Engineer: The target is a bacterial cupin: MRATKKSGTAAEEEWPDRLDALVAAPKHHRRLFENDRVRVLDTRIAPGDTVPVHTHRWPAVHQIVSWSDFVRRDAASRVTADTRGRPAPASLPAVMGGEPLPPHPLENVGAAGLHVISLEQKNPAGW

The starting minibinder is: MARRFRERESREERREIIRIALKIKRFIRRQIRRLRRSGSPYSEEEIEVLEELSRRLDRIIEQFR

Analyst: Every structure and binding outcome here is predicted, and none is measured.

Engineer: Binder Phe64 rests against target Asn35, Arg37 and Val38. How would you characterise binding after Phe64 to Tyr?

Analyst: Predicted binding is impaired, and no reliable bound arrangement emerges. The added hydroxyl may be hard to accommodate there.

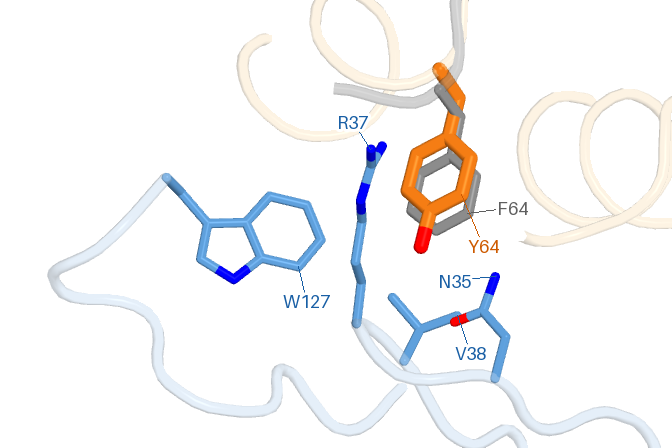
Phe64 to Tyr, overlaid on the parent's pose, with the old side chain gray, the new one orange, and target Asn35, Arg37, Val38 and Trp127 blue. Each close-up shows one of several predicted models, with close polar atoms joined by dashes; some don't hold up in repeat predictions, and the text doesn't count them.

Engineer: Binder Leu57 touches target Val61. Is Leu57 to Met likely to reinforce the interaction?

Analyst: No, it is predicted to undermine it, leaving the binder's placement uncertain. Methionine is also hydrophobic, but its longer, flexible chain may fit less snugly.

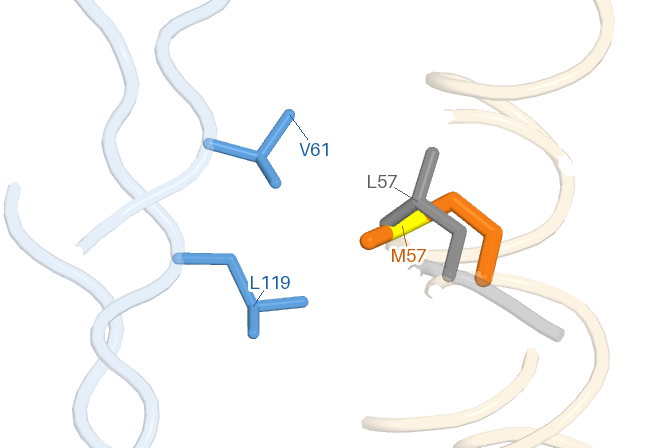
Leu57 to Met beside target Val61 and Leu119.

Engineer: At that same contact, does Leu57 to Ile make a weaker binder?

Analyst: Yes, a weaker one in the predictions, again without a dependable pose. Isoleucine is leucine's size but branches nearer the backbone, so shape probably matters here.

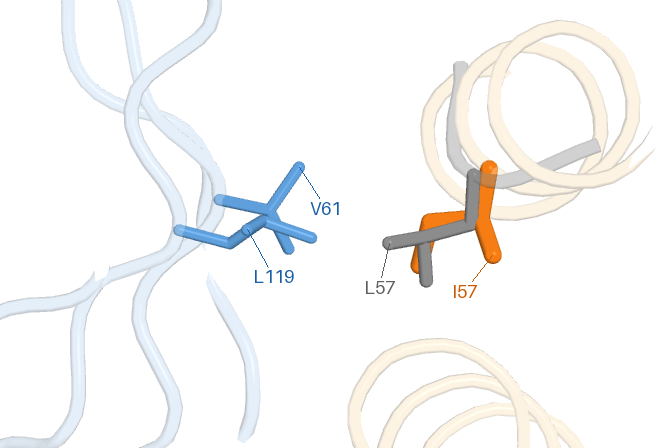
Leu57 to Ile, overlaid on the parent's pose, beside target Val61 and Leu119.

Engineer: Binder Phe27 lies against target Gln63 and Pro93. Does the Phe27 to Asn variant hold on as well?

Analyst: Yes, and it is predicted to hold far better, so it becomes the parent. Asn27 keeps the proline contact and hydrogen-bonds to target Gln63. A small amide seems to suit that polar partner better than a bulky ring does.

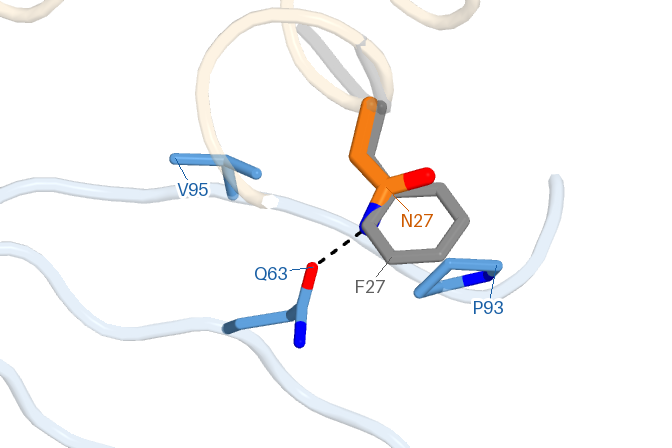
Phe27 to Asn with target Gln63, Pro93 and Val95.

Engineer: Binder Glu9 forms a salt bridge with target Arg37, near the like-charged Asp36, while binder Arg59 grazes target Trp127. Which way, if any, would Glu9 to Arg plus Arg59 to Ile move binding?

Analyst: Sharply downward, as modelled. Arg9 has no lasting contact, Ile59 skims target Gln121 and Gly126, and binder Ile17 shifts from target Val38 to Val40. Losing the salt bridge may be responsible, but neither replacement is isolated.

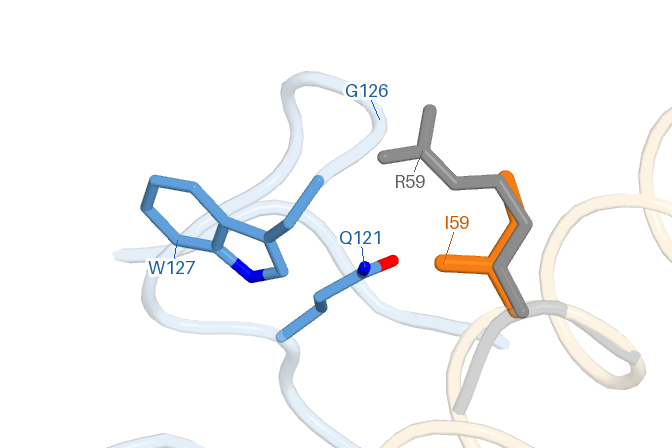
Arg59 to Ile near target Gln121, Gly126 and Trp127.

Engineer: Binder Ile20 meets target Val40, and binder Leu50 meets target Val95. Estimate the effect of Ile20 to Met with Leu50 to Glu.

Analyst: The pair is expected to impair binding. Met20 keeps its contact, but Glu50 hardly reaches the valine, and binder Glu7 approaches target Asp36. A carboxylate beside a hydrophobic patch, or repulsion between those acids, could contribute, though methionine may share the blame.

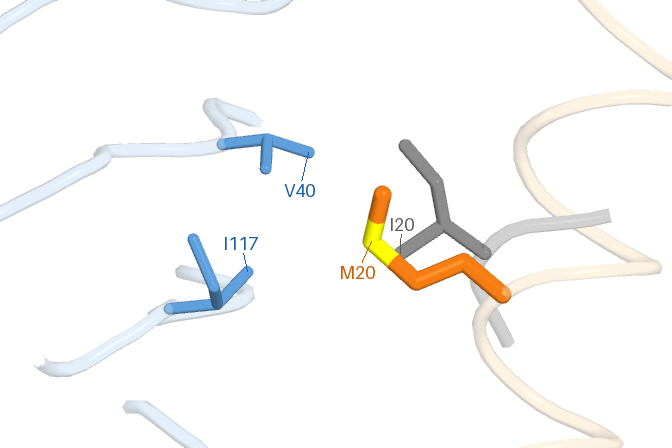
Ile20 to Met beside target Val40 and Ile117.

Engineer: How would you characterise Arg59 to Phe alone, where the binder only brushes target Trp127?

Analyst: Predicted binding is essentially unchanged, and the parent stays. Phe59 just reaches target Gln121. This position seems not to need its charge, which casts more suspicion on Glu9 to Arg in the earlier pair.

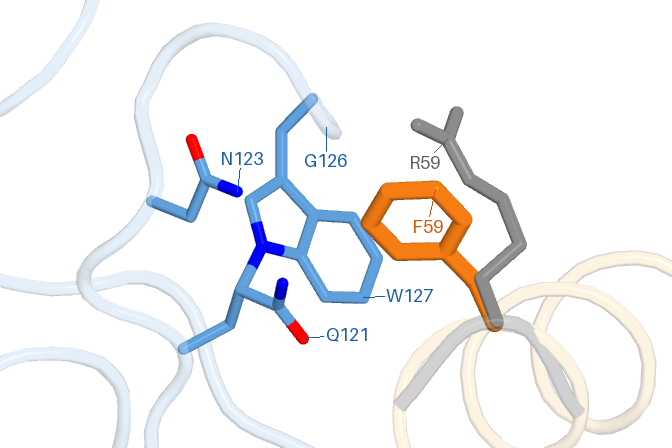
Arg59 to Phe near target Gln121, Asn123, Gly126 and Trp127.

Engineer: Binder Ile24 nestles among target Gln63, Val95 and Leu119. Is Ile24 to Lys likely to reinforce the interaction?

Analyst: No, it is predicted to undermine it badly. Lys24 contacts target Val61 and hydrogen-bonds to the backbone of target Ile117, but binder Asn27 loses its bond to target Gln63. Placing a charge in these largely hydrophobic surroundings probably costs more than the new bond returns.

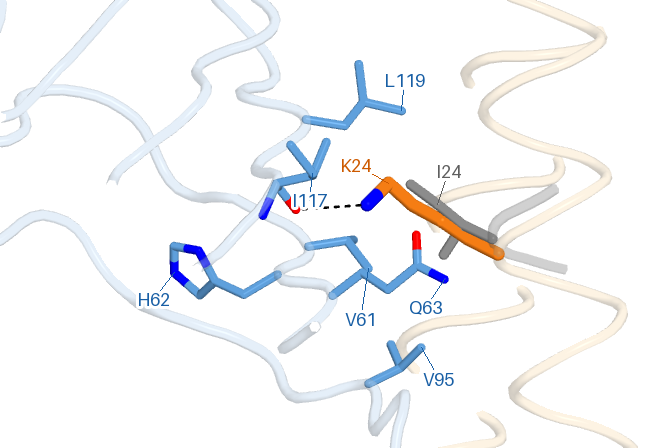
Ile24 to Lys among target Val61, Gln63, Val95, Ile117 and Leu119.

Engineer: In the current parent, Phe64 touches target Asn35, Arg37, Val38 and Trp127. Does Phe64 to Tyr weaken this binder?

Analyst: Yes, predicted binding is much weaker. Tyr64 hydrogen-bonds to target Asn35 and stays against Val38, but loses target Arg37 and Trp127. Binder Gln63 also loses its backbone hydrogen bond to target Arg37. Satisfying the hydroxyl may pull the ring out of place.

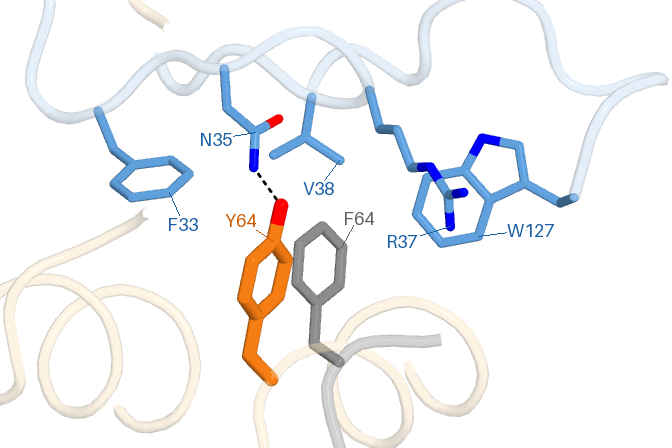
Phe64 to Tyr with target Phe33, Asn35, Arg37, Val38 and Trp127.

Engineer: Binder Gln31 touches target Ala94 and hydrogen-bonds to the backbone of target Val95. Does the Gln31 to Glu variant hold on as well?

Analyst: No, it is modelled to hold far less well, with no trustworthy placement. Glutamine can donate a hydrogen bond to a backbone carbonyl, whereas charged glutamate cannot, which may explain why a similar shape is insufficient.

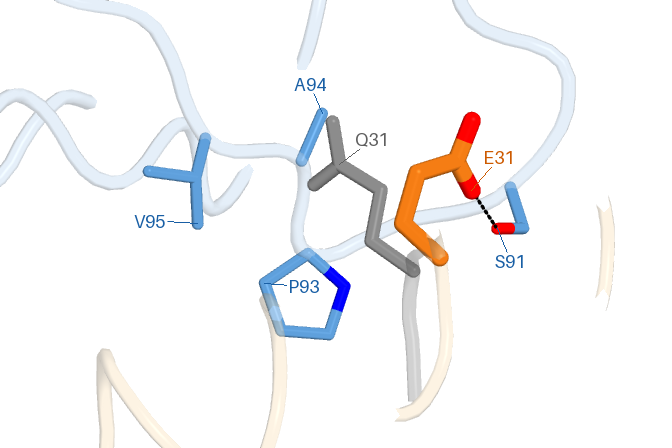
Gln31 to Glu near target Ser91, Pro93, Ala94 and Val95.

Engineer: Binder Leu57 now only grazes target Val61 and Leu119. In what direction, if any, would Leu57 to Trp move binding?

Analyst: Steeply downward in the predictions, and no convincing complex forms. Light contact need not mean spare room for an indole ring. Together with methionine and isoleucine, this suggests a site suited to leucine's shape.

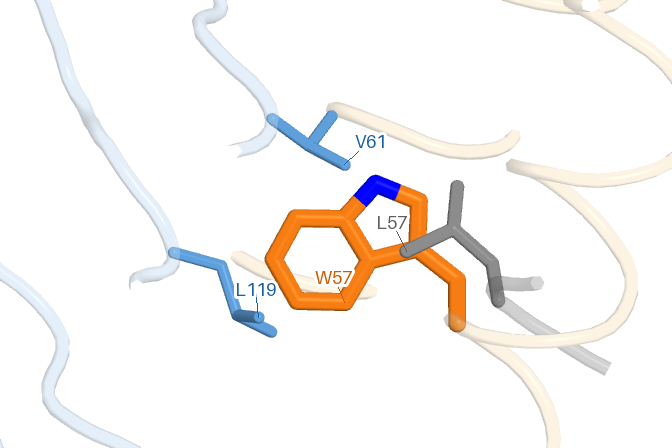
Leu57 to Trp beside target Val61 and Leu119.

Engineer: Binder Ile17 sits against target Phe33 and Val38. Estimate whether Ile17 to Leu improves, impairs or maintains binding.

Analyst: It greatly improves predicted binding and is carried forward. Leu17 keeps both contacts and adds target Leu119, while binder Ile60 gains target Val38, although binder Ile20 eases off target Val40. Moving the branch outward probably fits this hydrophobic face better, and leucine also favors helices.

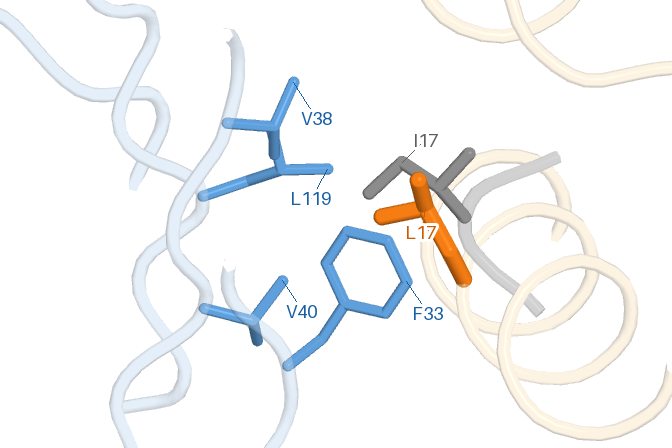
Ile17 to Leu with target Phe33, Val38, Val40 and Leu119.

Engineer: Binder Ile20 now skims target Leu32, Val40 and Ile117. Characterise the outcome of Ile20 to Leu.

Analyst: Computed binding is about the same, so isoleucine stays. Leu20 settles against target Val40 and Ile117, while binder Asn27 loses touch with target Pro93. The gain and loss may offset each other.

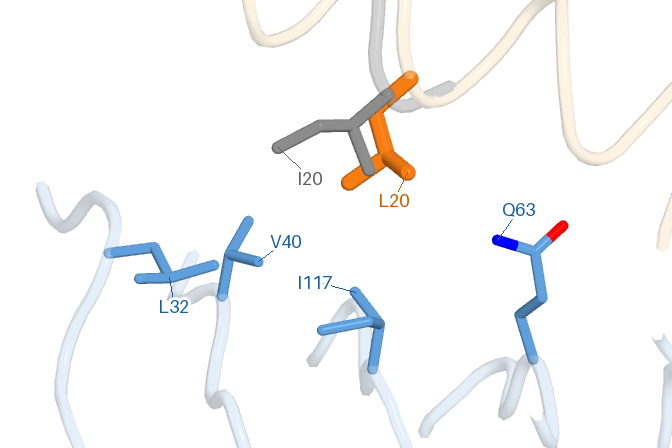
Ile20 to Leu near target Leu32, Val40, Gln63 and Ile117.

Engineer: Binder Lys23 brushes target Gln63, and binder Ile60 contacts target Val38, Leu119 and Trp127. Is Lys23 to Asn with Ile60 to Val likely to reinforce the interaction?

Analyst: Yes, it is predicted to, and both replacements enter the parent. Asn23 remains marginal, while Val60 lies against target Gln121 and Trp127. Binder Ile20 regains target Val40, and binder Leu57 closes on target Leu119. The smaller valine may let its neighbours settle, but the credit belongs to the pair.

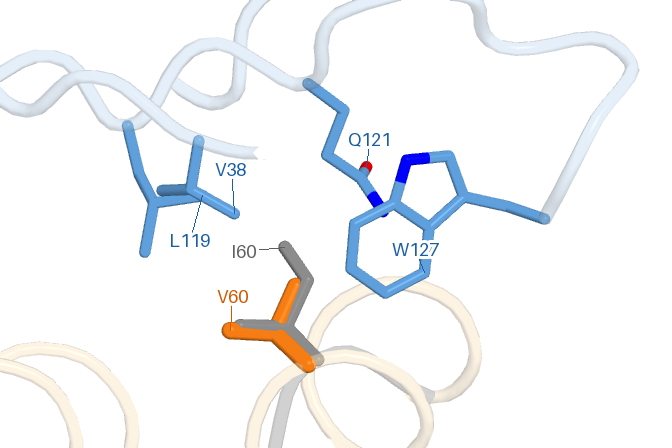
Ile60 to Val among target Val38, Leu119, Gln121 and Trp127.

Engineer: Binder Glu44 has no lasting contact with the target. Does Glu44 to Lys make a weaker binder?

Analyst: Not weaker, just about equivalent as predicted, and it is not kept. Lys44 also stays clear of the target, presumably why reversing the charge matters so little.

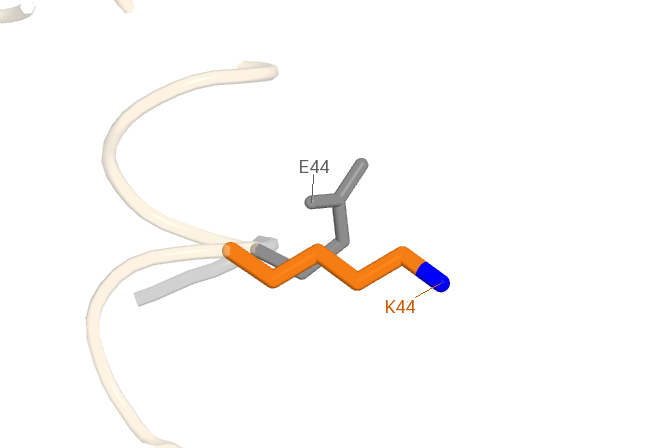
Glu44 to Lys, with no target residue close enough to draw.

Engineer: Binder Glu13 leans on target Phe33, and binder Phe64 on target Asn35 and Arg37. With Glu13 to Ile and Phe64 to Leu, does the variant hold on as well?

Analyst: No, its predicted hold is far poorer. Ile13 only grazes target Leu32, and Leu64 leaves its former partners for target Phe33. Losing the flat ring could matter, given the sensitivity to tyrosine there, but so could replacing Glu13.

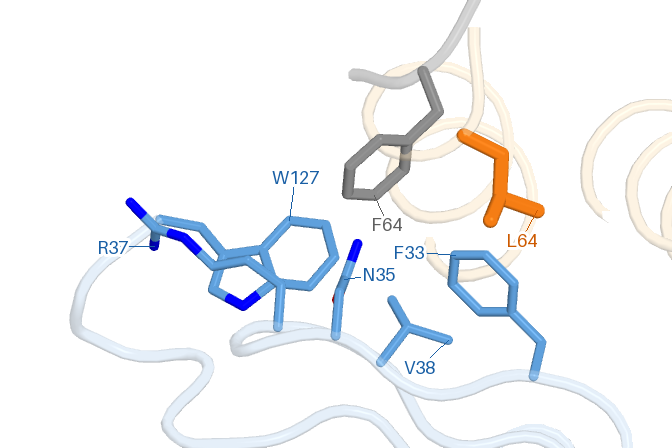
Phe64 to Leu with target Phe33, Asn35, Arg37, Val38 and Trp127.

Engineer: Binder Ile24 contacts target Gln63 and Val95, while binder Glu51 has no steady partner on the target. Where would Ile24 to Met plus Glu51 to Arg move binding?

Analyst: Predicted binding stays roughly put, and the parent is retained. Met24 touches target Val61, Gln63, Ile117 and Leu119, and Arg51 remains free. Binder Ile20, Leu53 and Leu57 each lose some packing, so methionine may simply redistribute the hydrophobic contact.

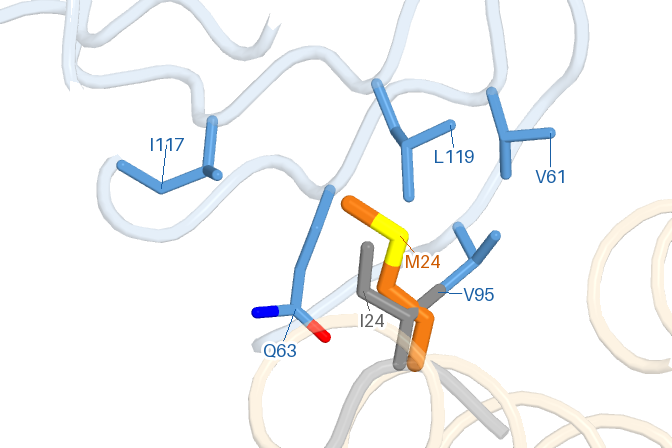
Ile24 to Met among target Val61, Gln63, Val95, Ile117 and Leu119.

Engineer: Neither Phe5 nor Leu22 of the parent consistently touches the target. Estimate the effect of Phe5 to Ala with Leu22 to Arg.

Analyst: The pair is expected to maintain binding, and is not carried forward. Neither new side chain engages the target, so both probably lie outside the working interface.

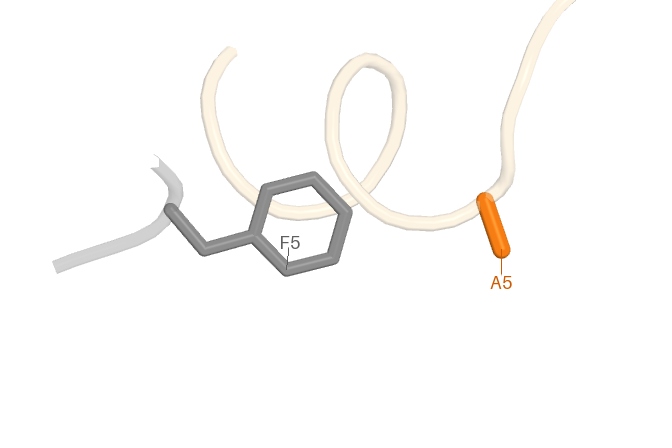
Phe5 to Ala from the paired variant, with the parent overlaid on the new pose and no target residue near enough to draw.

Engineer: And how would you characterise Phe5 to Ala alone, at that same unengaged position?

Analyst: Predicted binding is again about unchanged, so the parent stands. Ala5 makes no steady contact, and the ring appears dispensable.

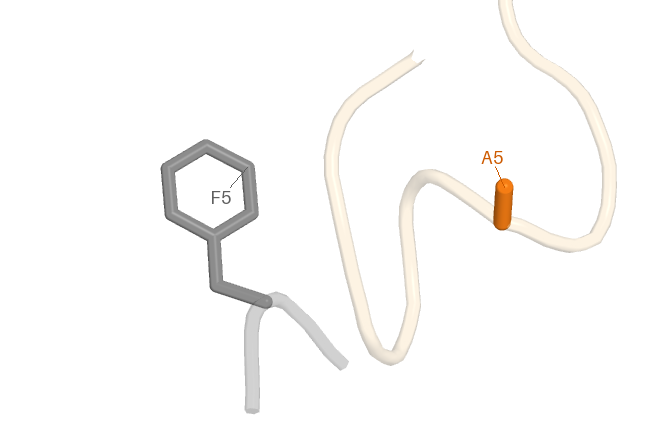
Phe5 to Ala alone, with the parent overlaid on the new pose and no target residue near enough to draw.

Engineer: Which design is best overall?

Analyst: It combines Ile17 to Leu, Lys23 to Asn, Phe27 to Asn and Ile60 to Val. Its interface is confidently modelled, and its predicted binding is far better than the starting design's: MARRFRERESREERRELIRIALNIKRNIRRQIRRLRRSGSPYSEEEIEVLEELSRRLDRVIEQFR

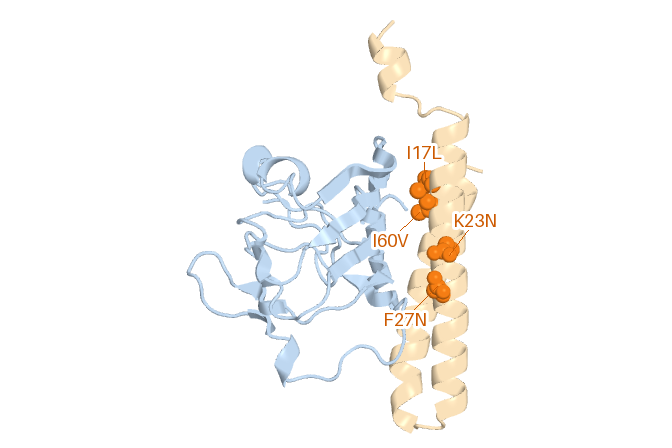
The final complex, with the target pale blue, the binder pale orange and the side chains that differ from the start as orange spheres.

Engineer: What does this target want from a binder?

Analyst: The predictions favor two helices laying well-fitted hydrophobic side chains across the target's strands. On one, binder Leu17 meets target Phe33, binder Ile20 meets target Val40, and binder Ile24 and Ile28 cover target Val95. Leucine is strongly preferred to isoleucine at 17, while 20 accepts either and 24 appears to accept methionine. On the other helix, they favor leucine at 57 against target Val61 and Leu119, and phenylalanine at 64 against target Asn35 and Arg37. Valine at 60 is favored together with asparagine at 23.

Polar groups do best with matched partners: binder Asn27 with target Gln63, and binder Gln31 with the backbone of target Val95. Binder Glu9, Glu13 and Leu50 seem worth keeping, though that evidence comes from paired replacements.

The predictions argue against lysine at binder position 24, glutamate at 31, tyrosine at 64, and methionine, isoleucine or tryptophan at 57. Binder positions 5, 22, 44 and 51, which make no steady contact in the final design, tolerate the replacements tried but gain nothing from them.